# Recognition of the DNA-binding protein Tfx by a nanobody

The target, Tfx from Methanomicrobia: MAYKSFLTKRQLAVLRLRQAGMTQEEIARRIKTTRANISLIEKRARENVERSKETIREWNSVISPVRITVKKGTDVMTIPELVFAEADKASIHVKCDSIGLITLIKKEKGNSITNRIVDEPFEIDIANSGDVAVL

The starting nanobody: EVQLVESGGRLVRTGGSLRLSCAASGDLSNLYFMGWFRQAPGKEREVVAEIAIRGDSTWHADFVKGRFTISRDNAKNTVYLQMNSLKPEDTAVYYCAALLLPSFELFSVHWGQGTQVTVSS

Predicted complex (target, then binder):
């Protein structure tokens, strides 16, 4: 079964133009509408994105026995030890190694990390399979 | 500069045991993890086990299934790989690796020269 995204085609188009560096005013001129209308479309698009992220987060909590909150101020280098220790408590063998885990965190949350310090909290889920997700 | 010196690789029979050692020296101030990797002929290098130098955690690849145990001696800056129940598929050059992270962007892995482990039938 194929499911459609919660983003409308109009919402997606606005998000793409914003990602390309266009301001809301520029997009409004291009589509021949008001900046206020573009602002509303973008707000609703981003709300749909955030709701979808929370849906995935809740689903992961159902299927993952281990969830770790990485707090603001955490040194990224301490995270693999925390993950492996929490997984060991749940008798789960984590599939990725320390280097793989740091690489995944950099990929998923690099913009939330300055130097080695976490600026914005995030979560790490460990599935029974040993798969790790960074949320 | 970090220097890694491996030792202990040799020929052993199937079912045998072997202990590898890796001594680290030089500037260890940004050393956080050490580990063992292996490379069999015609295959890509793969991680075997890792240990945190500034903590107690270890990690082992699924294919060693409790047969190998990584450990450390901080007084000697030395990491060990105890290899039990050896199989012919464990035949490889084993490399010590050190992960240095002076910053998130300066992620680097330093390698030893490697030590040959050969497991005969």
């Amino acid at each position: 079964m194929a499911y459609k995204s919660f983003l409308t085609k109009r919402q997606l188009a606005v998000l793409r133009l914003r990602q390309a560096g266009m301001t809301q005013e520029e997009i409004a001129r291009r589509i021949k509408t008001t900046r206020a209308n573009i602002s509303l479309i973008e707000k609703r698009a981003r709300e749909n994105v955030e709701r979808s992220k929370e849906t995935i987060r809740e689903w992961n909590s159902v299927i993952s026995p281990v969830r770790i909150t990485v707090k603001k101020g955490t040194d990224v280098m301490t995270i693999p030890e925390l993950v492996f220790a929490e997984a060991d408590k749940a008798s789960i063998h984590v599939k990725c190694d320390s280097i793989g885990l740091i690489t995944l965190i950099k990929k998923e949350k690099g913009n939330s990390i300055t130097n080695r310090i976490v600026d914005e909290p995030f979560e790490i889920d460990i599935a029974n399979s040993g798969d790790v997700a960074v949320l | 500069e970090v220097q890694l010196v491996e030792s202990g690789g040799r020929l052993v029979r199937t079912g045998g045991s072997l202990r590898l050692s890796c001594a680290a020296s030089g500037d260890l101030s940004n050393l956080y993890f050490m580990g063992w990797f292996r490379q069999a002929p015609g295959k890509e290098r793969e991680v075997v086990a890792e240990i945190a130098i500034r903590g107690d955690s270890t990690w082992h690849a699924d294919f060693v299934k409790g047969r190998f145990t990584i450990s450390r001696d901080n007084a000697k800056n030395t990491v060990y790989l105890q290899m039990n129940s050896l199989k012919p598929e464990d035949t490889a050059v084993y490399y010590c690796a050190a992960l240095l992270l002076p910053s998130f962007e300066l992620f680097s892995v330093h390698w030893g020269q490697g030590t040959q482990v050969t497991v005969s039938s």

The site on Tfx combined hydrophobic helical residues (Val76, Met77, Pro80, Phe84, Ile99, Ile102) with charged ones (Glu81, Lys106) and loops spanning His93 to Asp97 and Gly110 to Arg116. The starting nanobody could not be reliably placed on the target.

All structures and binding effects described here were computed, not measured. Numbering is sequential along each chain, and all mutations are in the nanobody.

## p.Glu50Tyr

Glu50, in CDR2, had no assignable partners. In the computational screen, tyrosine here was predicted to weaken binding. The complex remained too uncertain to suggest why.

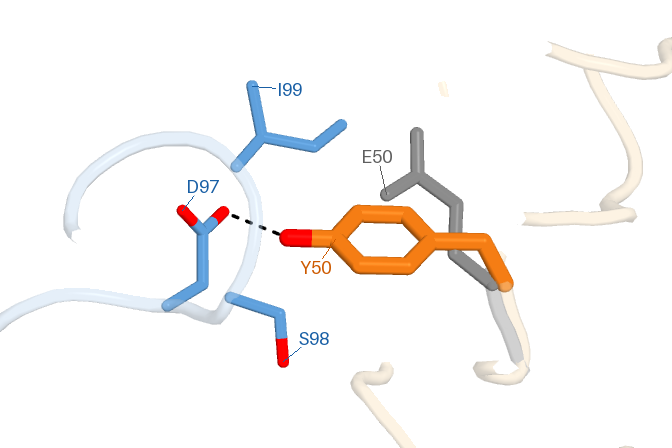
Mutation p.Glu50Tyr near target Asp97, Ser98 and Ile99 (blue), with the old side chain (gray) overlaid on the pose of the new (orange). Dashes in these pictures mark polar contacts in a single prediction; a bond that most other predictions lack is treated as absent in the text.

## p.Glu50Trp

The same glutamate became tryptophan. Predicted binding was worse than that of the working design, still the starting sequence. Neither large aromatic residue produced a defined interface.

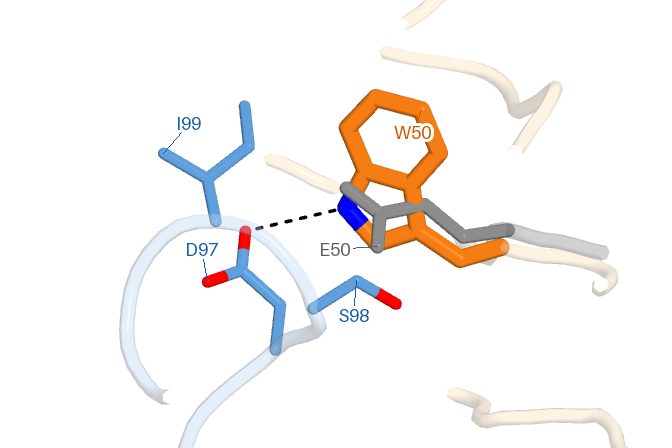
Mutation p.Glu50Trp near target Asp97, Ser98 and Ile99.

## p.Phe104Gln and p.Glu105Gln

Two CDR3 neighbours without established contacts became glutamine. In the model, this looked like a step backward. Placement stayed uncertain, and losing the ring could not be separated from losing the charge.

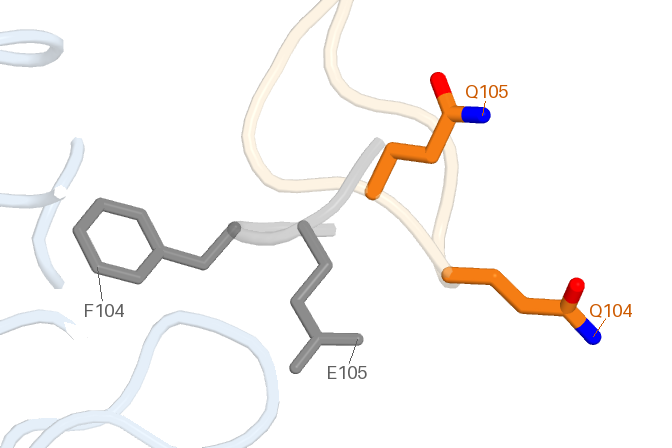
Mutations p.Phe104Gln and p.Glu105Gln, with the old binder overlaid on the new pose and no target residue in range.

## p.Pro102Trp and p.Ser103Asp

This design added bulk and negative charge at two CDR3 positions whose partners were unknown. It hurt predicted binding, and no dependable geometry emerged to explain the loss.

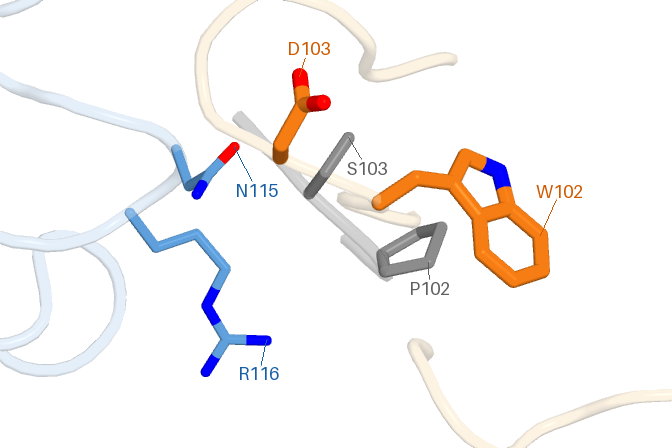
Mutations p.Pro102Trp and p.Ser103Asp near target Asn115 and Arg116.

## p.Tyr32Glu and p.Val109Tyr

Tyr32 in CDR1 became glutamate and Val109 in CDR3 became tyrosine; neither had defined contacts. The pair was predicted to weaken binding, and the interface remained unresolved.

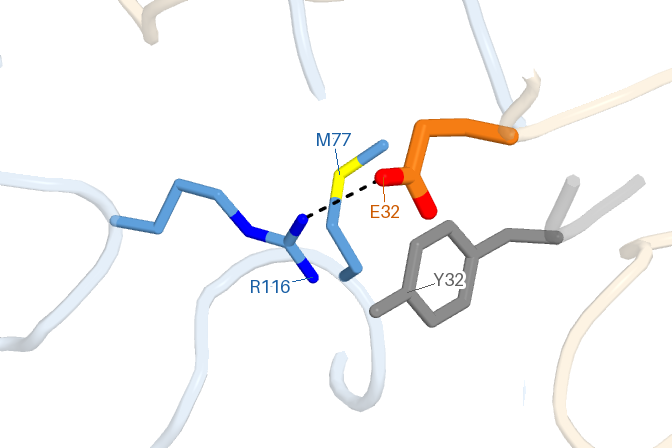
Mutation p.Tyr32Glu near target Met77 and Arg116.

## p.Phe33Gln

Phe33 in CDR1, also without known partners, exchanged its ring for an amide. Computed binding fell below that of the working design. No trustworthy contacts were available to explain this.

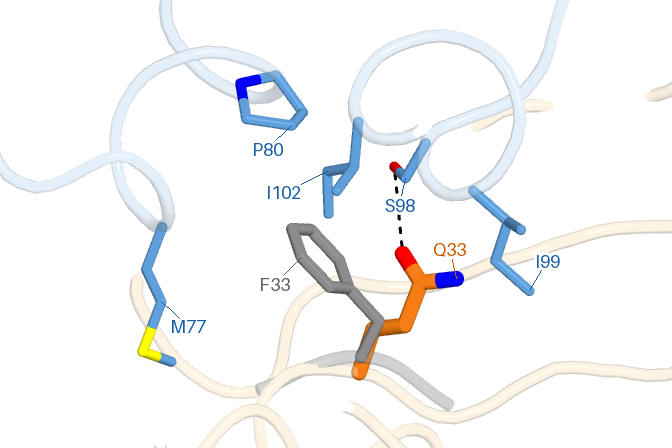
Mutation p.Phe33Gln near target Met77, Pro80, Ser98, Ile99 and Ile102.

## p.Tyr32Phe

Tyr32, still without assigned contacts, lost only its hydroxyl. In the model, the mutant looked like a large improvement, and it became the working design.

The nanobody now adopted a well-defined position, with Phe32 against target Met77, Pro80 and Ile102. Burying a hydroxyl without a hydrogen-bond partner is costly, so this nonpolar patch probably suited the plain ring better.

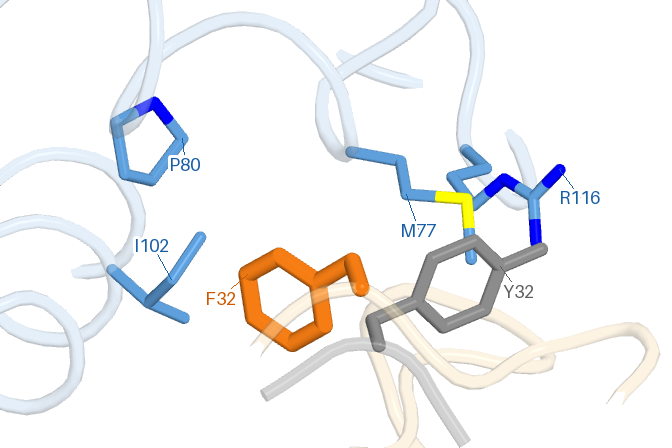
Mutation p.Tyr32Phe near target Met77, Pro80, Ile102 and Arg116.

## p.Leu99Thr and p.Phe107Ala

In CDR3, Leu99 and Phe107 both rested on target Ile99, and Phe107 also reached target Ile102. Shrinking both severely hurt predicted binding. The defined pose disappeared, plausibly because the isoleucines lost their hydrophobic cover, though neither mutation was tested alone.

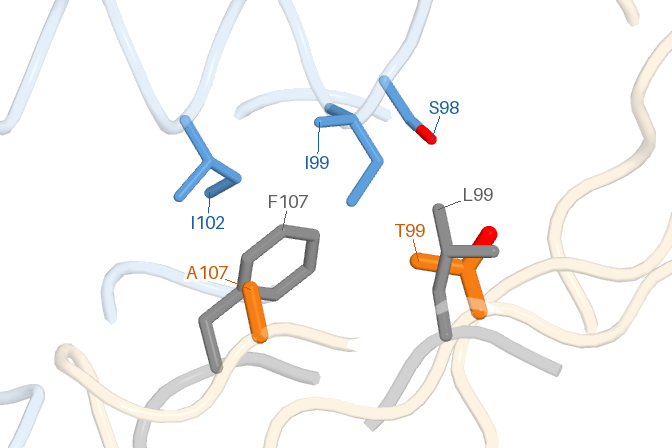
Mutations p.Leu99Thr and p.Phe107Ala near target Ser98, Ile99 and Ile102.

## p.Ser29Leu

Ser29 in CDR1 only grazed target Met77. Leucine here was predicted to weaken binding greatly, and the nanobody could no longer be reliably placed. So marginal a contact did not explain the loss; the loop's shape may have depended on serine.

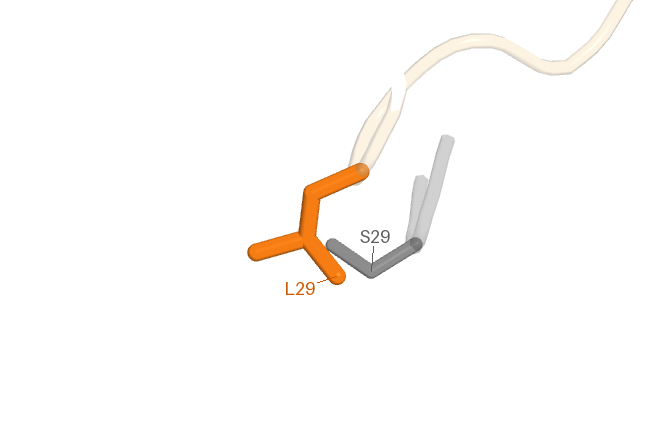
Mutation p.Ser29Leu, with no target residue close enough to draw.

## p.Leu31Met and p.Trp59Thr

Leu31 in CDR1 brushed target Met77. Trp59 in CDR2 lay against target Phe84, His93, Cys96 and Asp97 and hydrogen-bonded to the backbone of Val94 and Cys96. With both replaced, modelled binding was far worse than the working design's, and the pose became uncertain. Losing tryptophan's broad contact was the likelier cause, though it was not isolated.

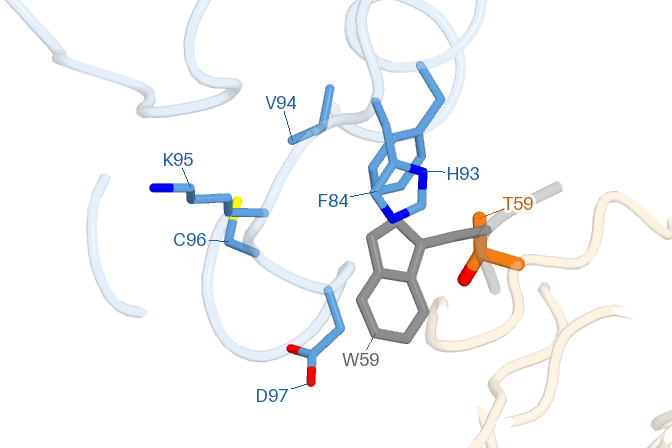
Mutation p.Trp59Thr near target Phe84 and His93 through Asp97.

## p.Phe33Arg

Phe33 now contacted target Pro80, Glu81, Phe84 and Ser98. The arginine mutant looked about equivalent in the prediction and was not retained.

Arg33 kept only Pro80 and Phe84, and binder Phe32 lost target Ile102. Among other shifts, the backbones of binder Asp56 and Ser57 gained hydrogen bonds to target Glu81, and binder Val109 met target Ile99. Gains and losses apparently balanced.

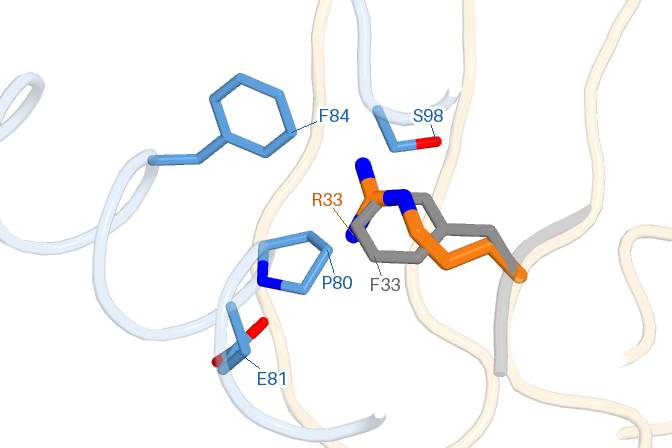
Mutation p.Phe33Arg near target Pro80, Glu81, Phe84 and Ser98.

## p.Arg54Ser and p.Ser103Phe

Arg54 in CDR2 skimmed target Met77 and Glu81, while Ser103 in CDR3 sat against target Asn115. Replacing both sharply reduced predicted binding.

Ser54 and Phe103 made only glancing contact with target Glu81 and Arg116, respectively. Binder Phe32, Trp59 and Leu101 each lost packing, suggesting a disturbance that spread across the interface.

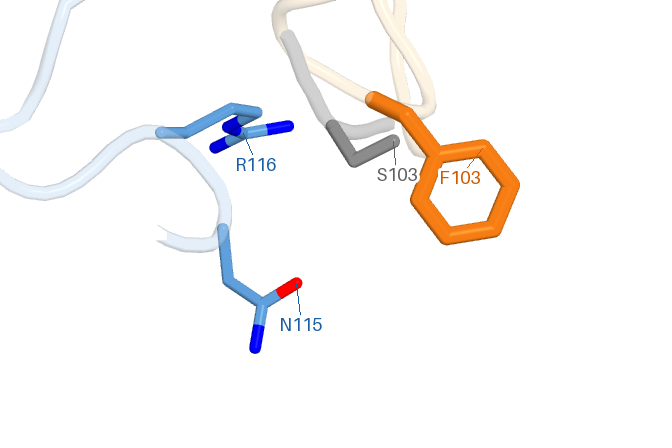
Mutation p.Ser103Phe near target Asn115 and Arg116.

## p.Leu99Ile and p.Glu105Met

In CDR3, Leu99 contacted target Ile99, and Glu105 just reached target Lys106. Their joint replacement was predicted to weaken binding.

The new isoleucine kept leucine's partner, and Met105 settled against Lys106. However, binder Phe37 and Trp59 lost target Ile99 and His93, respectively, and binder Ser57 lost a hydrogen bond. These losses may have outweighed the gains.

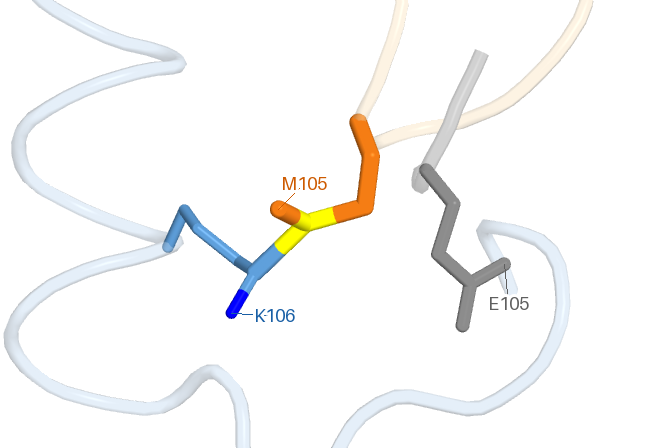
Mutation p.Glu105Met near target Lys106.

## p.Arg54Lys

Arg54, at the fringe of target Met77 and Glu81, became lysine. Predicted binding was on par with that of the working design, which was kept. Lys54 still grazed Glu81, consistent with a peripheral position accepting either basic residue.

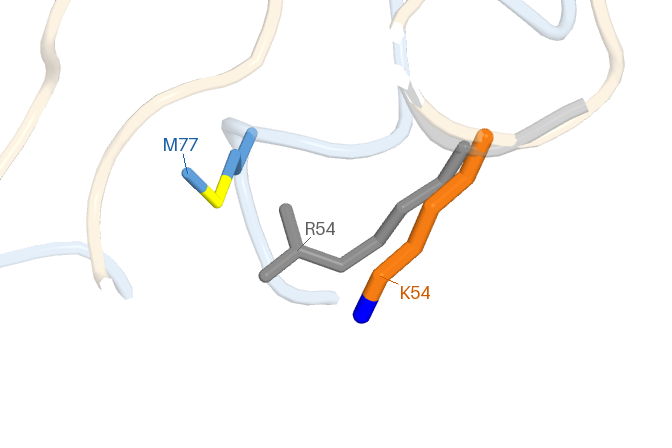
Mutation p.Arg54Lys near target Met77.

## p.Gly55Ser and p.Ser57Thr

In CDR2, Gly55 lightly touched target Glu81. Ser57 lay against that glutamate, hydrogen-bonding to its side chain and to the target backbone at Glu81 and Ala85. The double mutant looked like an improvement in the model and became the working design.

Ser55 now hydrogen-bonded to Glu81, Thr57 rested on target Phe84 and Ala85, and binder Asp62 gained packing with target His93. Serine may have taken over the polar role while threonine's methyl group added nonpolar contact, but their contributions were not separated.

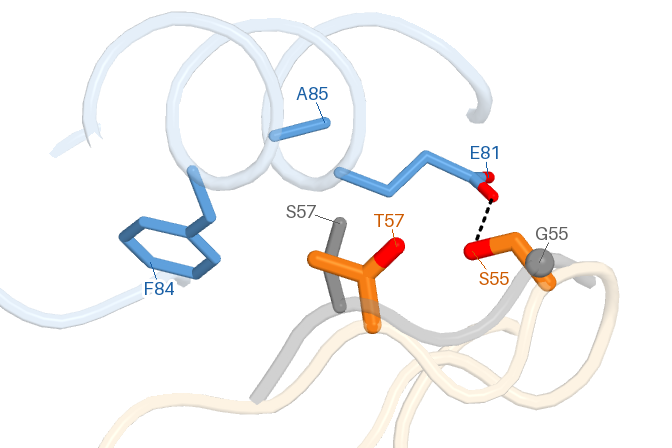
Mutations p.Gly55Ser and p.Ser57Thr near target Glu81, Phe84 and Ala85.

## The resulting design

The best design carried p.Tyr32Phe, p.Gly55Ser and p.Ser57Thr. It had a confidently modelled interface and was predicted to bind far better than the starting nanobody.

Its sequence: EVQLVESGGRLVRTGGSLRLSCAASGDLSNLFFMGWFRQAPGKEREVVAEIAIRSDTTWHADFVKGRFTISRDNAKNTVYLQMNSLKPEDTAVYYCAALLLPSFELFSVHWGQGTQVTVSS

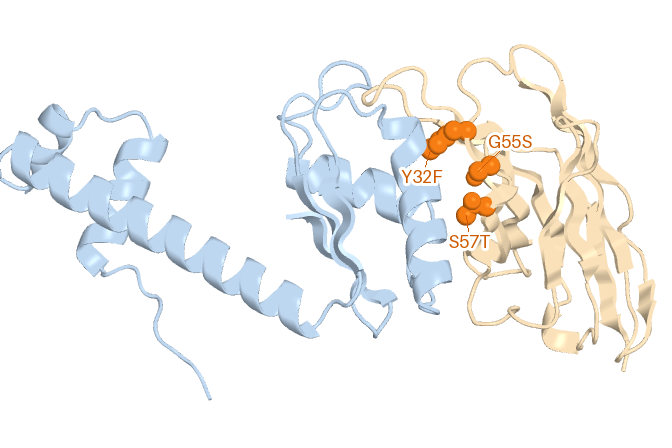
The whole complex, with Tfx pale blue, the nanobody pale orange and the mutated side chains as orange spheres.

## What Tfx wants from a binder

The predictions favored hydrophobic cover for the target's helices, most clearly phenylalanine at binder position 32 against target Met77, Pro80 and Ile102. In the final model, binder Leu99 and Phe107 covered target Ile99, while binder Leu101 and Phe104 met target Val76 and formed backbone hydrogen bonds to Arg116 and Asn115, respectively.

In CDR2, they favored a large aromatic residue, Trp59, along the target's His93 to Asp97 loop, and the small hydroxyl-bearing pair Ser55 and Thr57 beside target Glu81, Phe84 and Ala85. Binder Glu50, which hydrogen-bonded to target Ser98 despite lying near acidic Asp97, had been preferred to aromatics in the starting sequence. Arginine was tolerated at binder position 33, and lysine at 54.

The predictions argued against a polar group at binder position 32, glutamine at 33 and leucine at 29. On the evidence of paired mutations only, they also discouraged shrinking Trp59, Leu99 or Phe107, making Phe104 polar, or enlarging Ser103.